User: The target is a nuclear transport factor 2 family protein from Gammaproteobacteria, possibly a single domain of it: MTESVRVVENFLTALAARDFSAVRGCLADSGFRYLSPIAQFDNPDDFVTSMEGVGAILHKITVLHRFEDDGLVCHVLDFTVNLETRRTRRTVQLARVRDGKLVELEVIFDATQFNRMVITDESPMP

The starting minibinder is: DEETEEDAEREEIEKIVRILLKILRKMFREMEREEKGGDKEERREIRRRIIKLMFLLYVIAYFKSD

Predicted structure:
């Protein structure tokens, strides 16, 4: 297991444990970016703030597959949340690590139904 | 009957979520234009709460969109 995979999986473990101080410690202080179909952040504190909200409903994160190619770490994950019932969605997470910290996170999932629900001429959340 | 009632309830919830997201996005944009004056710490706290709520609502919308 490479250092990059270890750093990313430490981040996932911290997130699943709702240890947001540890989550923040995994992120680069400068040059950090998060991108997904529903939001983008280039401020790591804003990203952690958003994750704190998710912590209220998060049940577990399941790692299905892990890959690495030339410093790009890819995970196939199942995110399970507690709503009126437990719901699970599969996502792909791409990450890059620099100097032992996450500098890039991109989360990829089907946003077709989300886009239908959100009537917008707007960018993803800043 | 039961299935139709569940569909109607789901659509009502989705409508409410959509309205809340529009309000929160508007509030966020107005705060980002930020005028001088006022309590900077209080504005930062309100900003953090808006970010939490918007992202959580987006996540809920995503998980309920099946």
């Amino acid at each position: 297991m490479t250092e990059s995979v270890r750093v990313v999986e430490n981040f996932l473990t911290a997130l699943a444990a709702r240890d947001f101080s540890a989550v923040r410690g995994c992120l680069a202080d400068s040059g950090f970016r998060y991108l997904s179909p529903i939001a983008q952040f280039d401020n790591p504190d804003d990203f952690v703030t958003s994750m704190e909200g998710v912590g209220a409903i998060l049940h577990k994160i399941t790692v299905l597959h892990r890959f690495e190619d030339d410093g790009l770490v890819c995970h196939v994950l199942d995110f399970t949340v507690n709503l009126e019932t437990r719901r699970t969605r599969r996502t792909v997470q791409l990450a890059r690590v620099r100097d032992g910290k996450l500098v890039e996170l991109e989360v990829i999932f089907d946003a077709t139904q989300f886009n239908r629900m959100v009537i917008t001429d707007e960018s993803p959340m800043p | 009957d039961e299935e139709t009632e569940e569909d109607a309830e789901r659509e009502e919830i989705e409508k409410i979520v959509r309205i809340l997201l529009k309000i929160l996005r508007k509030m966020f944009r107005e705060m980002e234009r930020e005028e001088k004056g006022g309590d900077k710490e209080e504005r930062r706290e309100i900003r953090r709460r808006i970010i939490k709520l918007m992202f959580l609502l987006y996540v809920i919308a995503y998980f309920k969109s099946d």

Where do they meet?

Model: Mainly along the binder's second helix. It lies across target helix residues from D46 to I57, passes I38, F114 and M117, and reaches strand residues including V81 and R87 to R89. The first helix touches the target around M117. All structures and binding effects here are computed predictions, not laboratory measurements.

User: What does A to K at position 61 do?

Model: Computed binding goes down sharply. In the second helix, A61 rests against target F114 and M117, whereas the lysine variant cannot be placed reliably. A long, charged side chain probably fits poorly against that nonpolar patch.

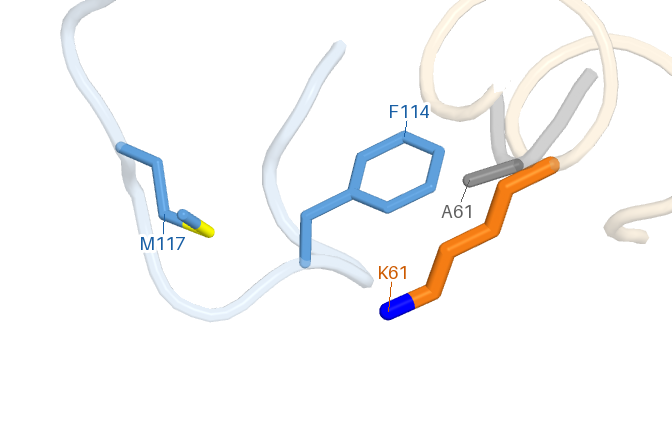
A to K at position 61 near target F114 and M117, with the old side chain gray, the new one orange and target residues blue. Dashes in these pictures mark polar contacts in a single prediction; only those that persist from model to model count as bonds in the text.

User: And F to M at position 55?

Model: This is expected to be a stronger binder, and it becomes the running best. Midway along the second helix, phenylalanine touches target I38, A39, F41, S50, M51 and V54. Methionine keeps A39, S50 and V54 and adds M125, while binder R18 gains contact with target M117. A flexible nonpolar chain may settle here more comfortably than a rigid ring.

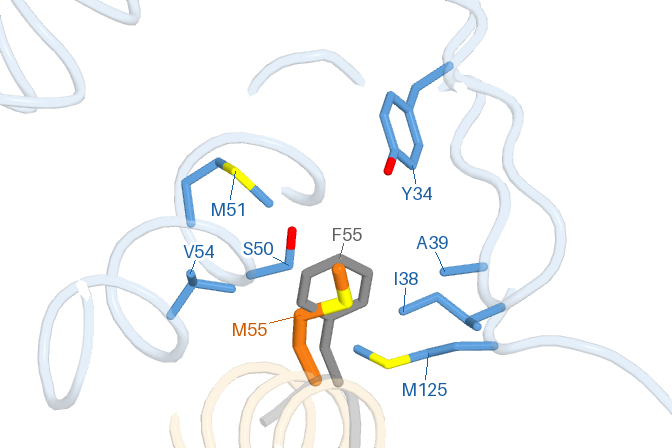
F to M at position 55, with target A39, S50, V54 and M125.

User: How about F to D at position 63?

Model: It is far inferior by the score. Near the second helix's end, F63 lies against target F79, V81 and R87 to R89, with backbone hydrogen bonds to both arginines. With aspartate, no dependable binding arrangement emerges. Despite the nearby positive charges, the site seems to need the ring's broad surface.

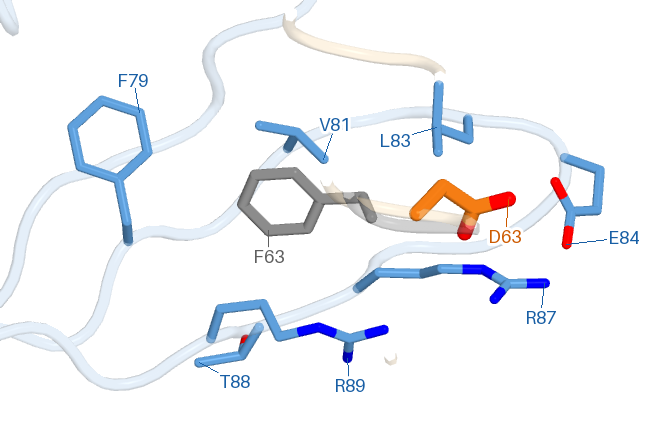
D replacing F at position 63, overlaid on the earlier pose beside target V81, R87 and R89.

User: What happens with K to R at position 22?

Model: Computed binding holds about level, so lysine stays. This first-helix position goes from no consistent contact to a salt bridge with target D121. Water may compete for that charge pair, leaving little net gain.

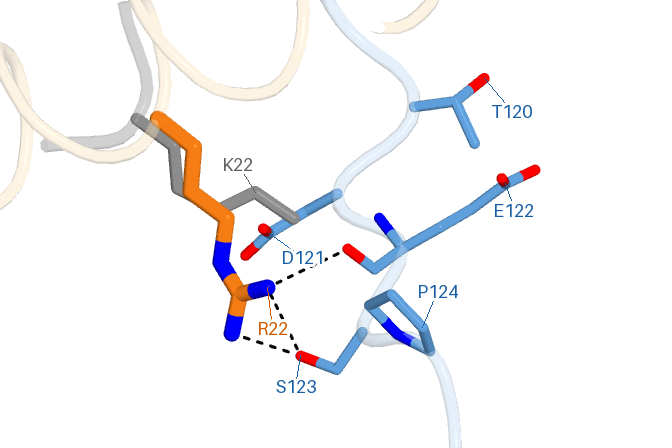
K to R at position 22, near target D121 and E122.

User: What about Y to V at position 58?

Model: The score is essentially unchanged, and tyrosine remains. In the second helix, Y58 touches target F114 and M125, while valine touches I38 and F114. The aromatic ring appears dispensable.

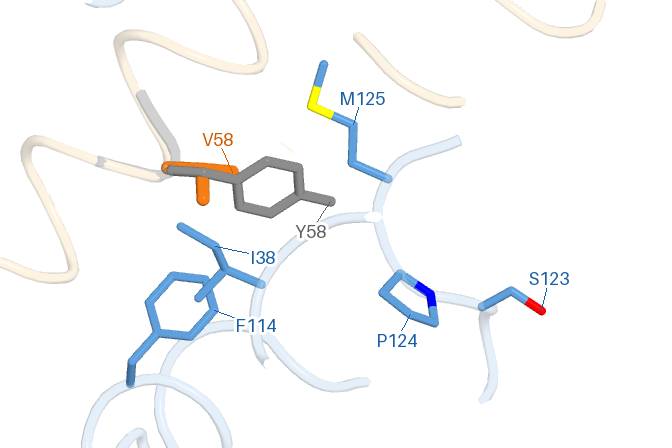
Y to V at position 58, among target I38, F114 and M125.

User: And Y to K at position 58?

Model: Computed binding goes up, making this the running best. Lysine gives up the contact with target M125, lies against I38 and F114, and hydrogen bonds to the I38 backbone. Valine touches the same residues without a gain, so the added hydrogen bond is a plausible reason.

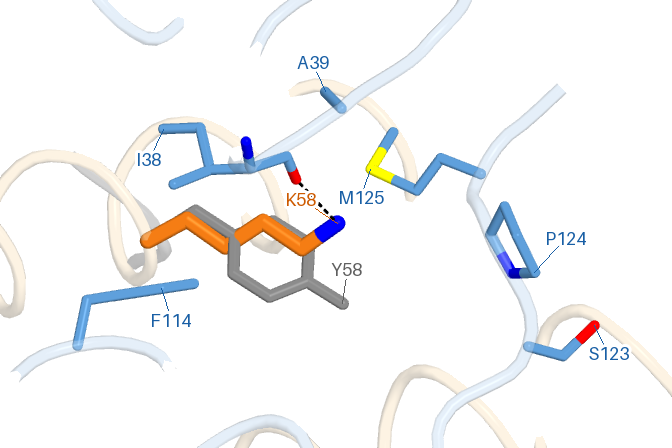
Y to K at position 58, beside target I38 and F114.

User: What comes of D to N at position 66?

Model: Predicted binding is much the same, and the edit is dropped. At the binder's tip, aspartate only grazes target Q113. Asparagine adds hydrogen bonds involving target R89 and D110, and binder M55 picks up target M51, but binder S65 loses its backbone bond to R89. These changes may cancel out.

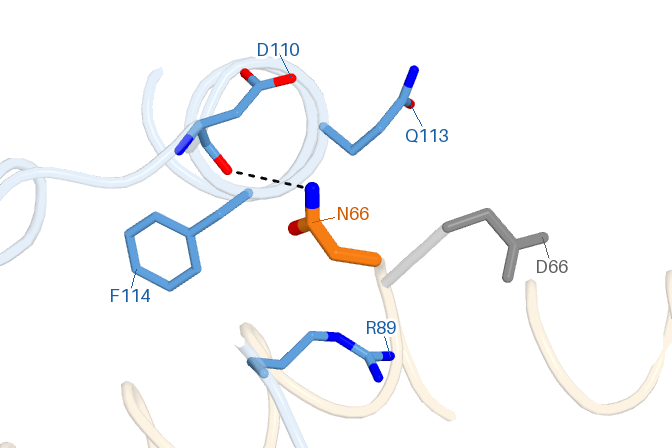
D to N at position 66, with target R89, D110 and Q113.

User: How does L to M at position 56 fare?

Model: It is comparable by the score, so leucine stays. On the second helix, leucine covers target G53, A56 and I57. Methionine keeps only G53, but binder V59 takes up I57, perhaps compensating.

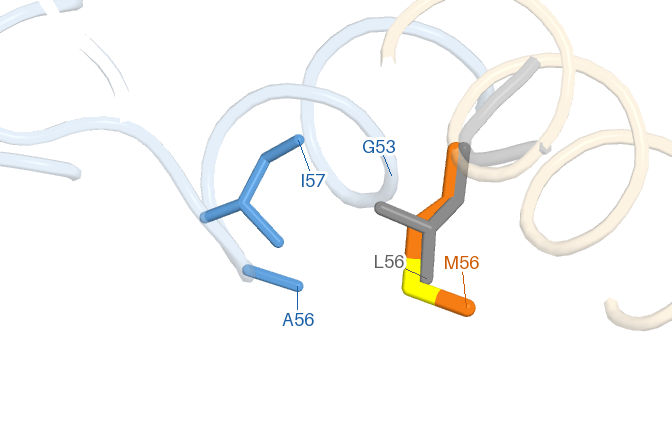
L to M at position 56, facing target G53, A56 and I57.

User: And E to I at position 14?

Model: The design is superior by the score and takes over as the running best. Both side chains reach from the first helix to target M117, and nonpolar isoleucine probably suits methionine better than a charge does. Other contacts shift too, so the cause is uncertain. Binder S65 trades its bond to target R89 for one to the F114 backbone, binder L21 loses target V118, and binder F63 loses target F79.

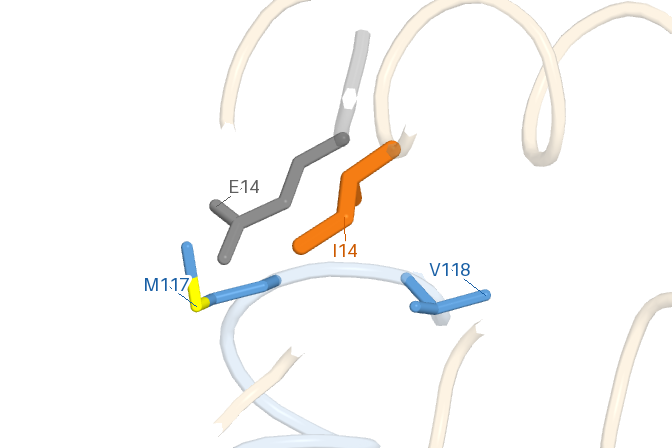
E to I at position 14, near target M117 and V118.

User: What does K to R at position 52 change?

Model: Computed binding hardly moves, and lysine is retained. Either second-helix residue touches target T49, E52 and G53 and forms a salt bridge with E52, so the two positive side chains look interchangeable.

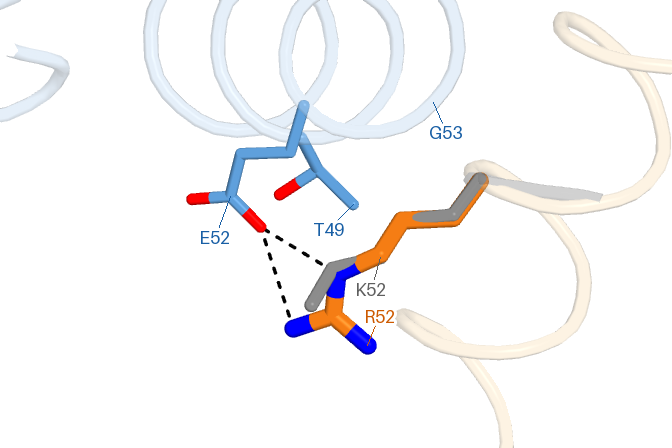
K to R at position 52, with target T49, E52 and G53.

User: What about A to K at position 61 on the current running best?

Model: A much weaker binder is expected. Alanine touches target F114, and lysine now touches both F114 and M117. Binder F63 regains target F79, but binder S65 loses its bond to the F114 backbone. As in the earlier round, bulk or charge at this nonpolar patch is the likely cost.

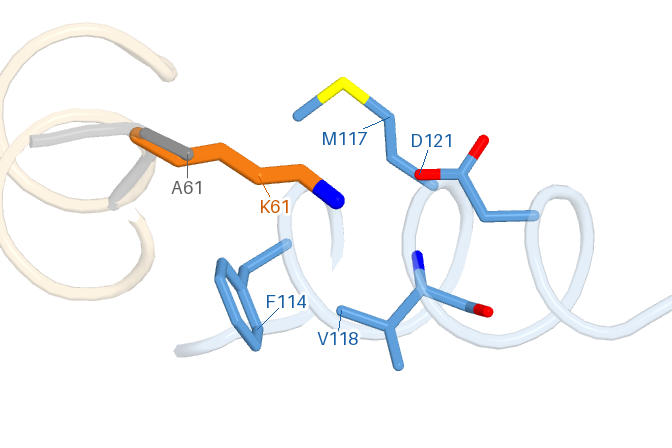
A to K at position 61, beside target F114, M117 and V118.

User: And F to R at position 63?

Model: Computed binding goes down steeply. Phenylalanine sits against target V81 and R87 to R89, but the arginine variant has no reliable placement. Repulsion from the target's arginines may contribute, though aspartate's similar result points to the lost ring as the shared problem.

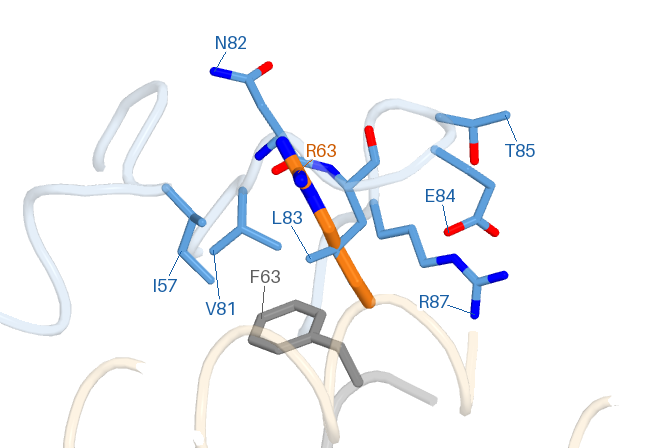
R replacing F at position 63, overlaid on the earlier pose near target V81, E84 and R87.

User: What does F to Y at position 63 do?

Model: The score stays about even, so phenylalanine remains. Tyrosine preserves the packing and backbone bonds and adds a hydrogen bond to the target's F79 backbone. This supports the idea that the ring matters and the hydroxyl is optional.

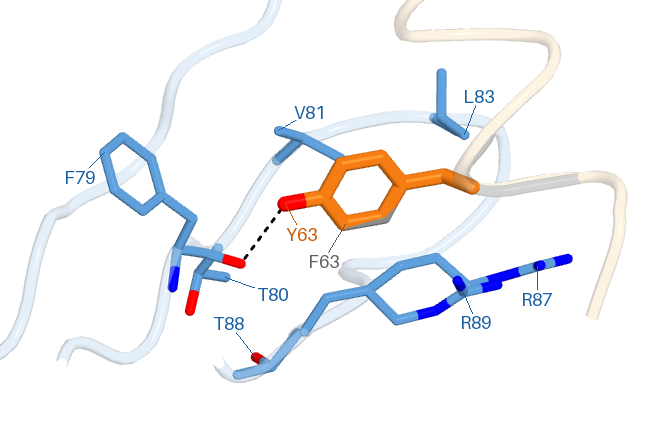
F to Y at position 63, among target F79, V81, R87 and R89.

User: How about R to K at position 25?

Model: Similar binding is predicted, and arginine stays. From the first helix, it brushes target I119 and M125, while lysine brushes only M125. Binder R48 gains a hydrogen bond to target T49, with no evident benefit. Position 25 seems peripheral.

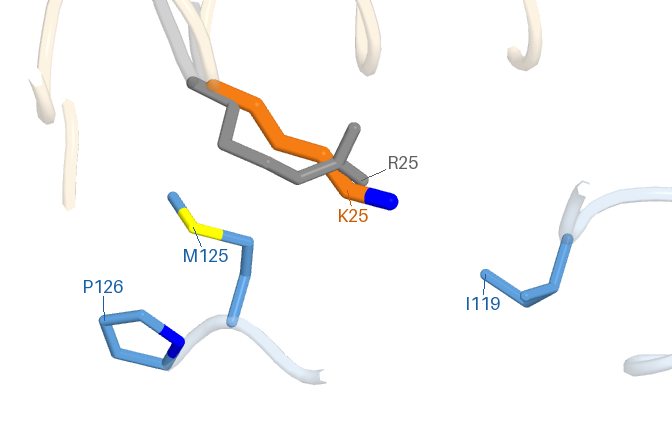
R to K at position 25, near target I119 and M125.

User: And R to W at position 18?

Model: This one is inferior by the score and is set aside. In the first helix, arginine lies against target V118, whereas tryptophan meets I119. Binder L56 loses target A56, and binder S65 loses its bond to target F114. The bulky ring may nudge the binder out of position.

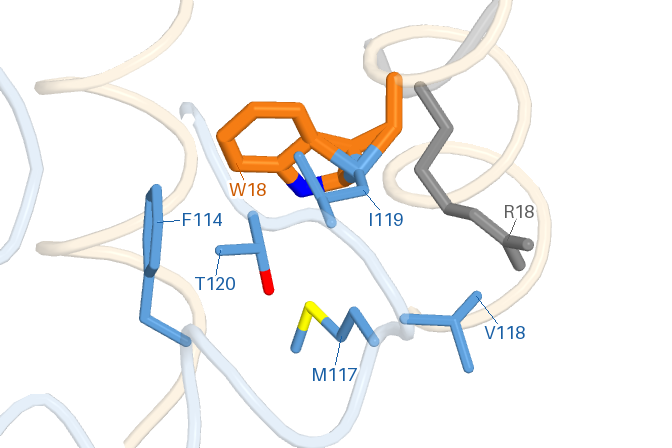
R to W at position 18, with target V118 and I119.

User: What happens with R to Y at position 29?

Model: Computed binding is about unchanged, and the edit is not kept. Neither side chain at this first-helix position makes lasting contact with the target, which likely explains the indifference.

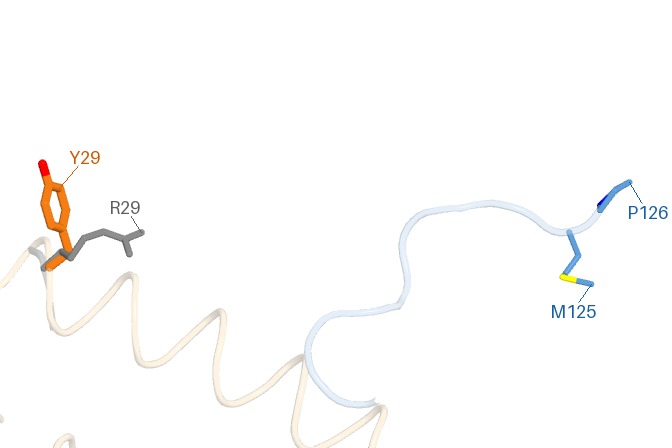
R to Y at position 29, shown with target M125 and P126.

User: Which design is best overall?

Model: The one carrying F to M at position 55, Y to K at position 58 and E to I at position 14. It is far superior to the start by the score, and its interface is confidently predicted: DEETEEDAEREEIIKIVRILLKILRKMFREMEREEKGGDKEERREIRRRIIKLMMLLKVIAYFKSD

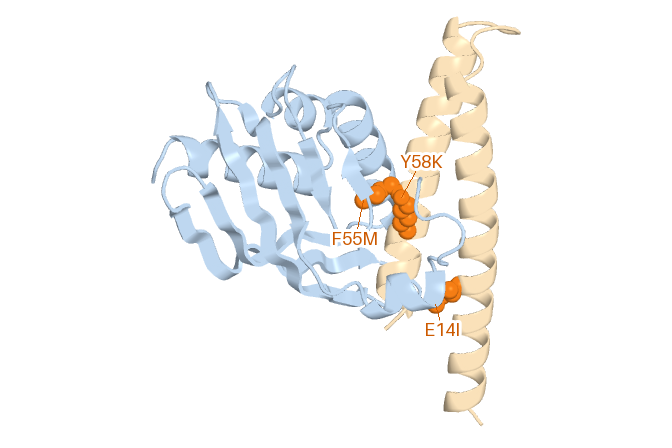
The whole final complex, with the target pale blue, the binder pale orange and side chains that differ from the start as orange spheres.

User: What does this target want from a binder?

Model: The predictions favor an interface carried by the second helix. They favor an aromatic ring at binder position 63 against target V81 and R87 to R89, and small alanine at 61 against F114. Flexible methionine suits 55, and lysine at 58 can reach the target's I38 backbone. Either lysine or arginine at 52 pairs with target E52, and leucine or methionine serves at 56. On the first helix, nonpolar isoleucine at 14 suits target M117.

They disfavor charged residues at 63, lysine at 61 and tryptophan at 18. Extra polar contacts at the edges, as at 22 and 66, bring no clear predicted gain.